# Minibinder mutations against a Flavobacteriaceae carrier domain-containing protein

Target sequence: MFSFFENKKEKESSSSNEKSSLDIVKELVLRINEDIDTDKIKPEELLENLGLDSIKFMDILLSLEDILGMELEYFIEEIELSEIVRVEDLVNTIDKLKS

Starting minibinder: DNLAEFERFYDAFQRLRRRLSRRYGEAFDEVSDENERKLARLLEAVEELGDEIPDEVFRSFAEEFFEVFAEFVELAKRYRRAQQ

All structures and outcomes here were computed predictions, not laboratory measurements.

## Helix 3 beside target Glu80

Step 1 was K77W, best described as a loss for predicted binding. Binder Lys77 had rested against target Glu77, hydrogen-bonded to the backbone of Ile79 and formed a salt bridge with Glu80. With tryptophan, the binder could not be placed reliably, probably because a bulky, neutral ring was a poor substitute for a flexible cation on this acidic patch. The starting design remained the current lead.

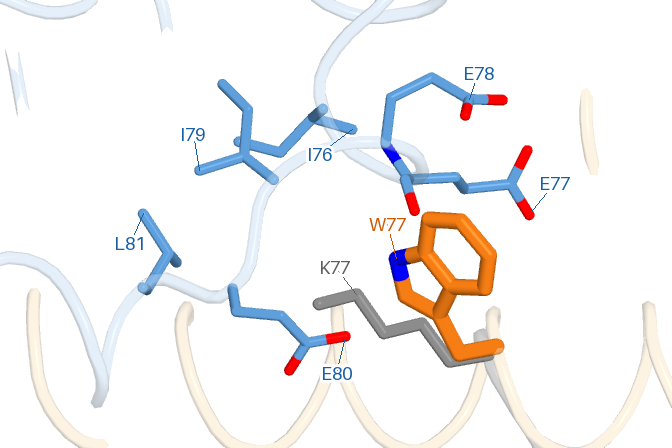
K77W laid onto the earlier pose, with the old side chain gray, the new one orange and target residues, including Glu77, Ile79 and Glu80, blue. In every panel, a dashed line is a polar contact in that particular model; the discussion ignores those that don't recur across predictions.

Step 2 checked E74P in silico, and it looked like a downgrade. Binder Glu74 had sat near the like charge of target Glu80, while proline made no lasting contact. Any relief from repulsion was presumably outweighed by putting a proline inside helix 3. The mutation was dropped.

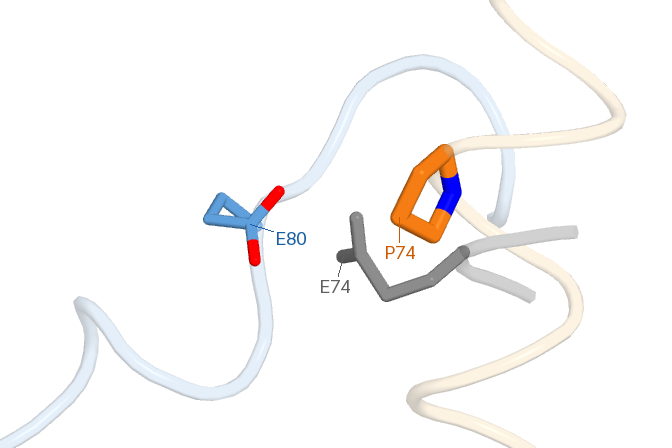
E74P beside target Glu80.

## Helices 1 and 3 along target Asp53 to Leu62

Step 3, R8F, gave a binder predicted to hold the target about as well as the current lead, and it was not kept. Binder Arg8 had only grazed target Asp59 and Leu62, and phenylalanine found no steady partner. Elsewhere, gains such as salt bridges to target Lys56 and Glu73 came with losses such as the hydrogen bond from binder Tyr24 to target Glu77.

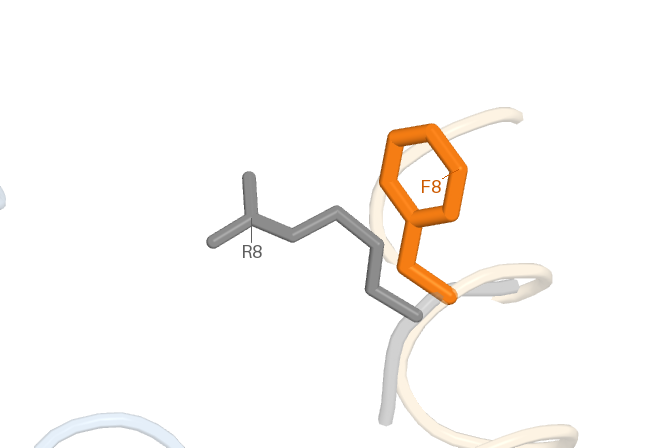
R8F, with the old binder laid onto the new pose and no target residue near enough to draw.

What A62E did in step 4 was essentially leave modelled binding as it was. Binder Ala62 had lain against target Ile55, whereas glutamate pressed against the similarly charged Asp53. The pose shifted, and new contacts, including a salt bridge from binder Arg19 to target Glu73, may have offset the repulsion. Alanine stayed.

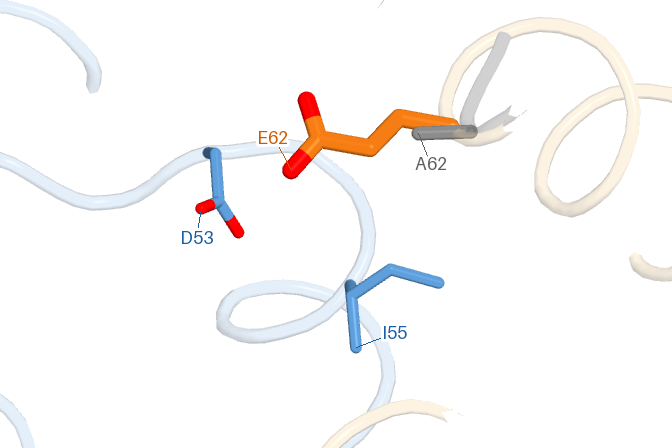
A62E near target Asp53 and Ile55, with the old binder laid onto the new pose.

In step 5, the joint effect of F66L and R80A on predicted binding was neutral. Leucine kept binder Phe66's contacts with target Ser54, Phe57 and Met58 but did not reach Leu81. Further along helix 3, alanine gave up Arg80's salt bridge to target Glu78 and most of its contact with Glu77, while binder Ala62 gained contact with target Ser54. The pair was not carried forward.

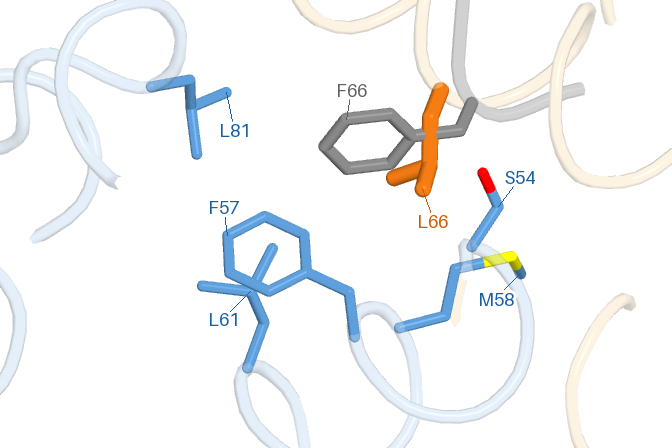
F66L among target Ser54, Phe57, Met58, Leu61 and Leu81.

Step 6, N2M, could be called neutral for predicted binding. Binder Asn2 had no stable contact, and methionine reached target Ile55. A hydrophobic touch so near the chain's end was perhaps too exposed to matter, and the current lead stood.

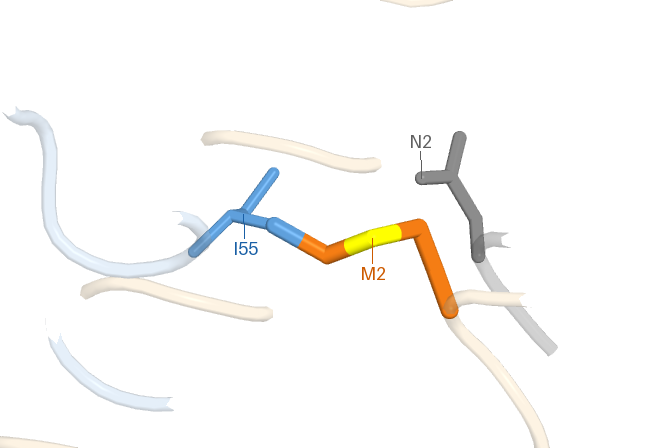
N2M next to target Ile55.

## The target helix bearing Glu73 and Glu77

Step 7 tested F69R with K77R computationally, and the pair looked like a severe downgrade. Binder Phe69 had covered target Ile76 and Leu81, and binder Lys77 had engaged target Glu77, Ile79 and Glu80. The variant had no dependable pose and was discarded. Forcing a charge onto a hydrophobic surface was a plausible cause, but arginine may also have fitted the lysine's site badly, and neither mutation was tried alone.

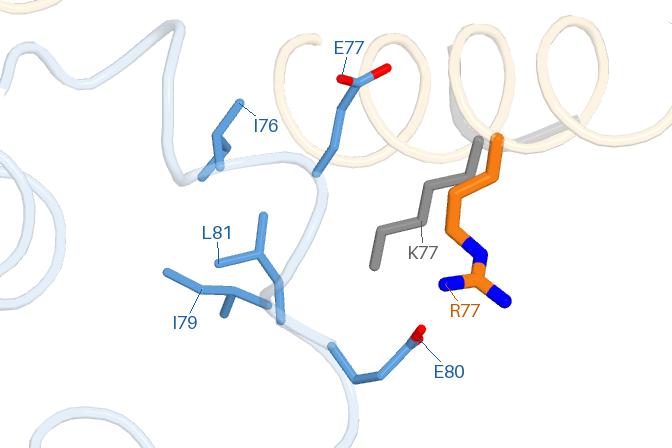
K77R laid onto the earlier pose, with target Ile76, Glu77, Ile79, Glu80 and Leu81.

Step 8, Y24F, made the binder bind better in the prediction and gave a new current lead. Removing the hydroxyl cost binder Tyr24's hydrogen bond to target Glu77, and the remaining ring only brushed target Glu73. Elsewhere, binder Glu5, Arg23 and Lys77 gained contacts with target Lys56, Glu73 and Ile76, respectively, while binder Leu16 lost target Glu73 and binder Arg80 lost target Glu78. The local contacts did not explain the gain, which may have come from this wider resettling.

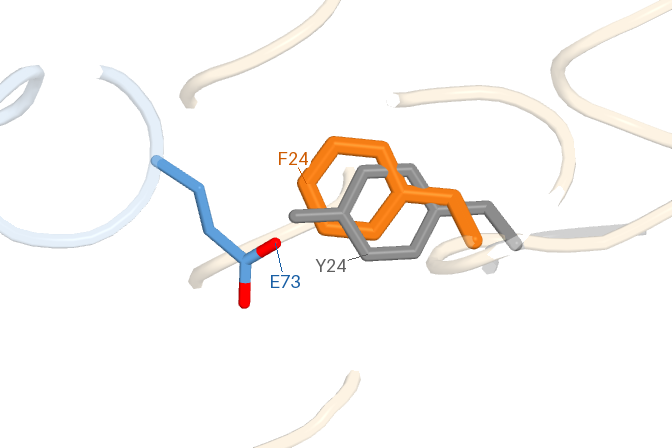
Y24F near target Glu73, with the old binder laid onto the new pose.

## The edge at target Asp53 and Ile55

What F58N and Q84Y did together in step 9 was reduce predicted binding. Binder Phe58 had leaned on target Asp53 and Ile55, and the binder's terminal Gln84 had skimmed target Glu77. Neither replacement held a contact, and both were dropped. Losing the ring seemed the likelier cause, though this step could not separate the two.

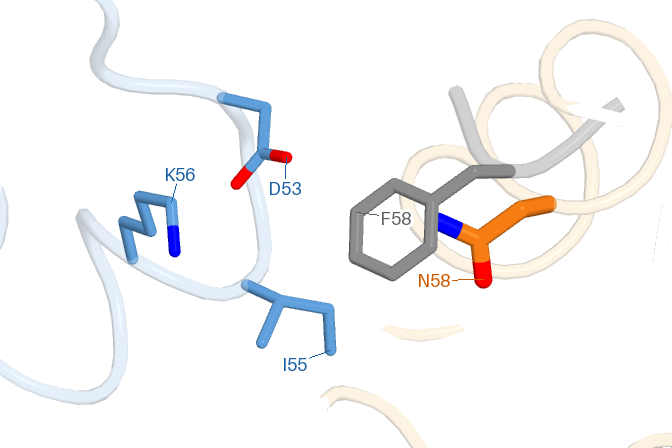
F58N with target Asp53, Ile55 and Lys56.

In step 10, the effect of F58Y on computed binding was negative. Tyrosine stayed against target Asp53 and added a hydrogen bond to it, but lost the contact with Ile55. The new bond may not have repaid the cost of taking polar groups out of water. The current lead kept Phe58.

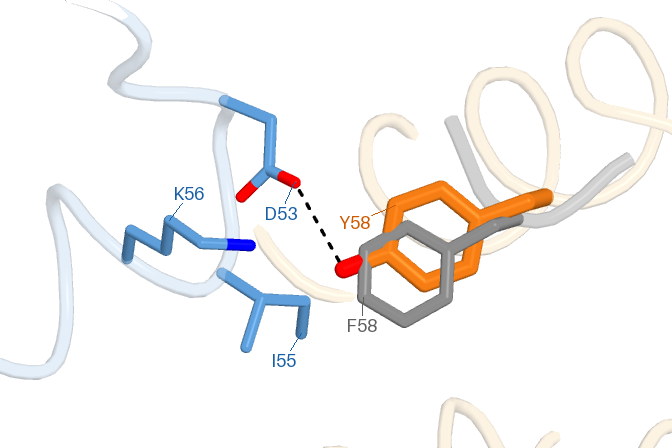
F58Y with target Asp53, Ile55 and Lys56.

## Along helix 3

Step 11, A76L, counted as a win for predicted binding and joined Y24F in the current lead. Binder Ala76 had scarcely reached target Ile76, whereas leucine settled against both Ile76 and Glu73. The longer hydrophobic side chain probably filled spare room at the interface. Binder Arg19 also gained a salt bridge to target Glu71, while binder Arg80 lost its packing against target Glu77.

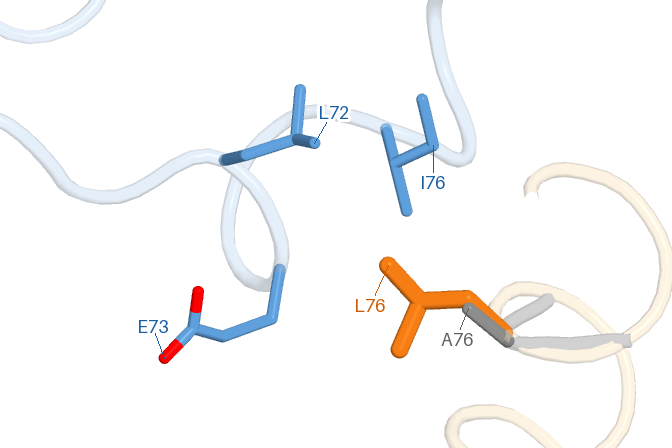
A76L beside target Leu72, Glu73 and Ile76.

Step 12 modelled F58Y on this new background, and it looked like a downgrade. Binder Phe58 had rested on target Asp53, and tyrosine again added a hydrogen bond there, while binder Phe9 lost contact with target Leu62. As in step 10, an extra hydrogen bond did not make a better design, and the mutation was left out.

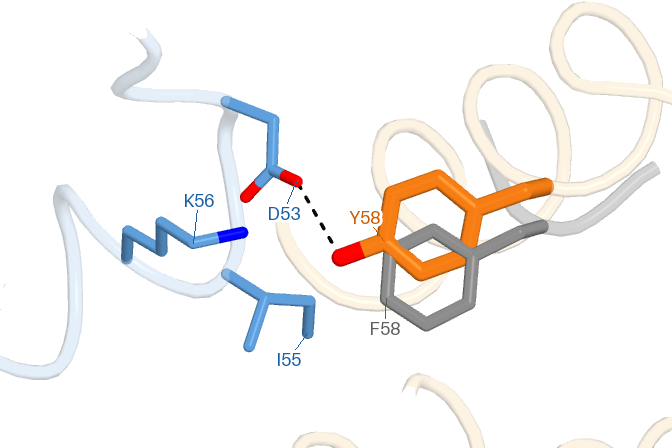
F58Y near target Asp53, Ile55 and Lys56.

Step 13, E63D, yielded a binder expected to bind much like the current lead. Binder Glu63 had been in marginal contact with target Ser54, and the shorter aspartate hydrogen-bonded to it. Water probably competed well for such a bond, leaving little net benefit. The mutation was not adopted.

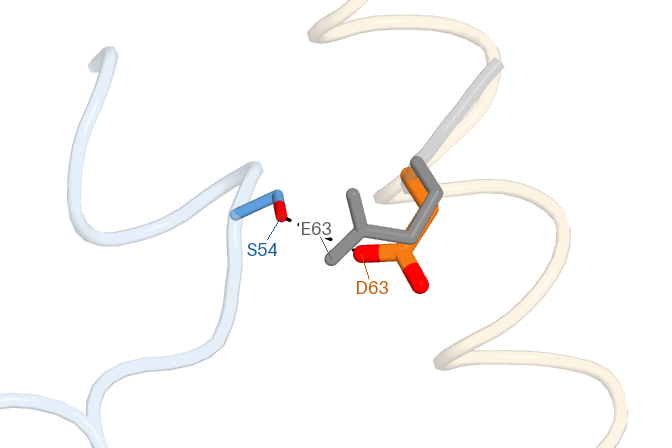
E63D beside target Ser54.

## Helix 1 facing target Asp59 to Ser63

What A12R did in step 14 was boost predicted binding, and it entered the current lead. Binder Ala12 had only just reached target Leu62. Arginine lay along that leucine, formed a salt bridge with target Asp59, and hydrogen-bonded to the Asp59 backbone and to Ser63. Its aliphatic stem and charged tip apparently suited a spot where hydrophobic and acidic residues met. Binder Leu76 and Arg80 also picked up target Leu72 and Tyr74, respectively.

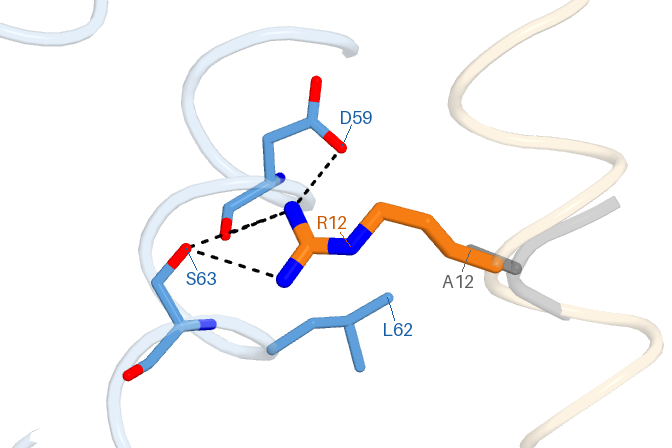
A12R with target Asp59, Leu62 and Ser63.

## Helix 3's contact face and neighbouring helix 2

In step 15, the combined effect of F65A and R80A on modelled binding was positive, and both passed into the current lead. Binder Phe65 had sat against target Ile55. Binder Arg80 had contacted target Glu73, Tyr74 and Glu77, with a hydrogen bond to the Glu73 backbone. Both alanines made only faint contact. Meanwhile, binder Phe9 gained target Ile55 and binder Phe58 eased off target Asp53. Contacts were mostly lost, so they did not explain the improvement. Less bulk may have let the helices seat better, but neither mutation could be credited alone.

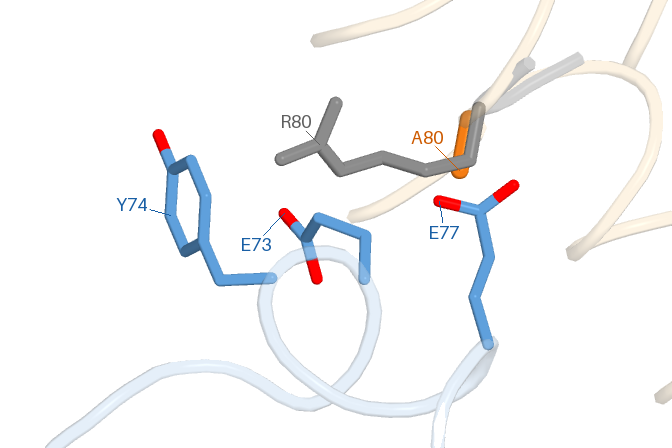
R80A with target Glu73, Tyr74 and Glu77.

Step 16, K38E, rated as neutral for predicted binding and was not kept. Neither side chain at this helix 2 position held a target contact, which probably explained why reversing the charge mattered so little. Binder Glu5 gained a hydrogen bond to the backbone of target Lys56, without evident benefit.

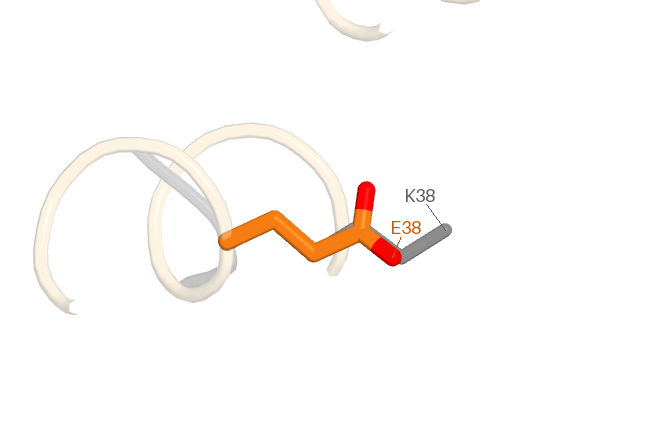
K38E, with no target residue close enough to draw.

Step 17 checked F66V in silico, and it looked like a major downgrade. Binder Phe66 had spanned target Ser54, Phe57, Met58 and Leu81, but valine retained only Ser54 and Met58. Leucine, tolerated alongside R80A in step 5, had still reached target Phe57, which suggested that side-chain length mattered here. Valine's weaker helix preference may have added to the cost. The binder Glu5 hydrogen bond from step 16 reappeared without rescuing the variant, and Phe66 stayed.

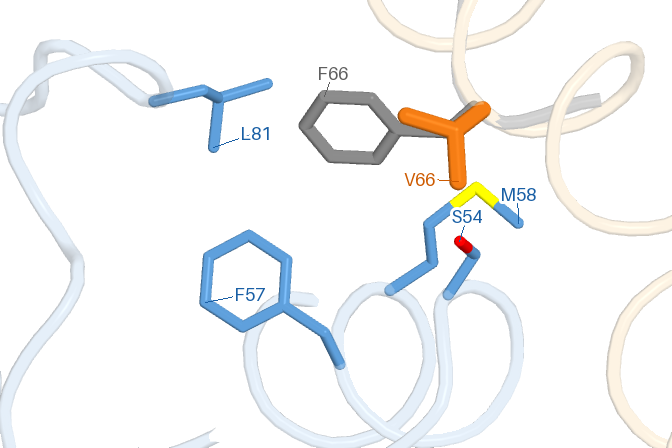
F66V among target Ser54, Phe57, Met58 and Leu81.

Step 18, F58I, made the binder bind worse in the prediction and was rejected. By then binder Phe58 only lightly touched target Asp53 and Ile55, and isoleucine kept neither contact. So small a loss hardly explained the result, and the ring may also have supported the binder's own fold.

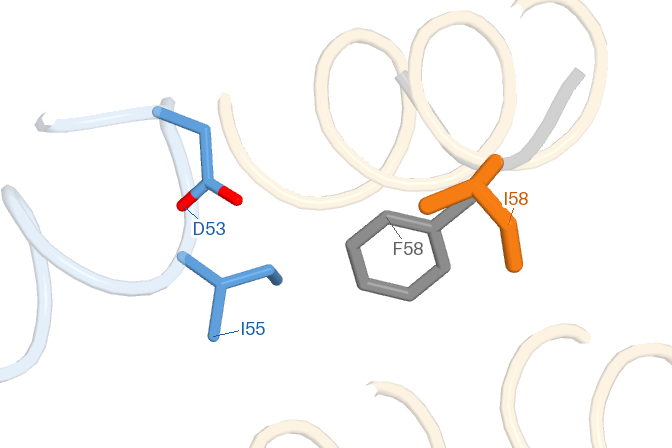
F58I near target Asp53 and Ile55.

## The whole interface

The best design carried A12R, Y24F, F65A, A76L and R80A. It was predicted to bind far better than the starting design, with a confidently modelled interface.

Final sequence: DNLAEFERFYDRFQRLRRRLSRRFGEAFDEVSDENERKLARLLEAVEELGDEIPDEVFRSFAEEAFEVFAEFVELLKRYARAQQ

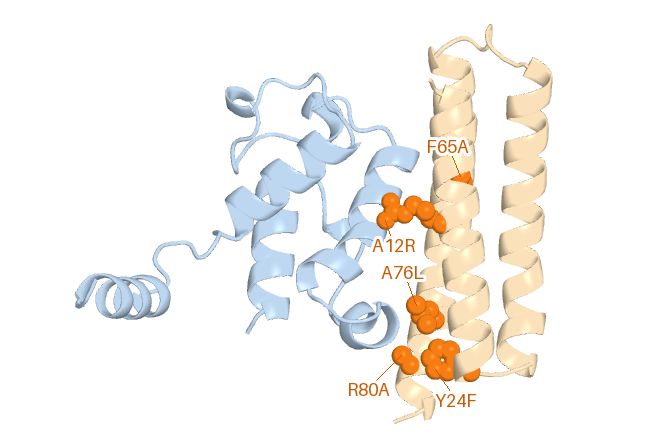
The final complex, with the target pale blue, the binder pale orange and side chains that differ from the start as orange spheres.

The predictions favored a hydrophobic centre built from binder helices 1 and 3. Binder Phe6, Phe9, Ala62, Phe66 and Phe69 together covered target Ile55, Phe57, Met58 and Leu62, while binder Val73 and Leu76 covered target Leu72, Ile76 and Leu81. Within the binder, position 66 called for a long hydrophobic side chain, position 76 did better with leucine than alanine, and positions 24 and 58 preferred phenylalanine to tyrosine. Alanines at 65 and 80 were favored as a pair.

Around that centre, the favored design met the target's acidic residues with long, positively charged side chains. Binder Arg8 and Arg12 paired with target Asp59, binder Arg19 with target Glu65, Glu71 and Glu73, and binder Arg23, Lys77 and Arg81 with target Glu73, Glu80 and Glu77, respectively. Binder Glu5 supplied the opposite pairing with target Lys56.

The binder changes that the predictions disfavored were tryptophan at 77, arginines at 69 and 77 together, proline at 74, valine at 66 and every tested replacement of Phe58, even one that added a hydrogen bond.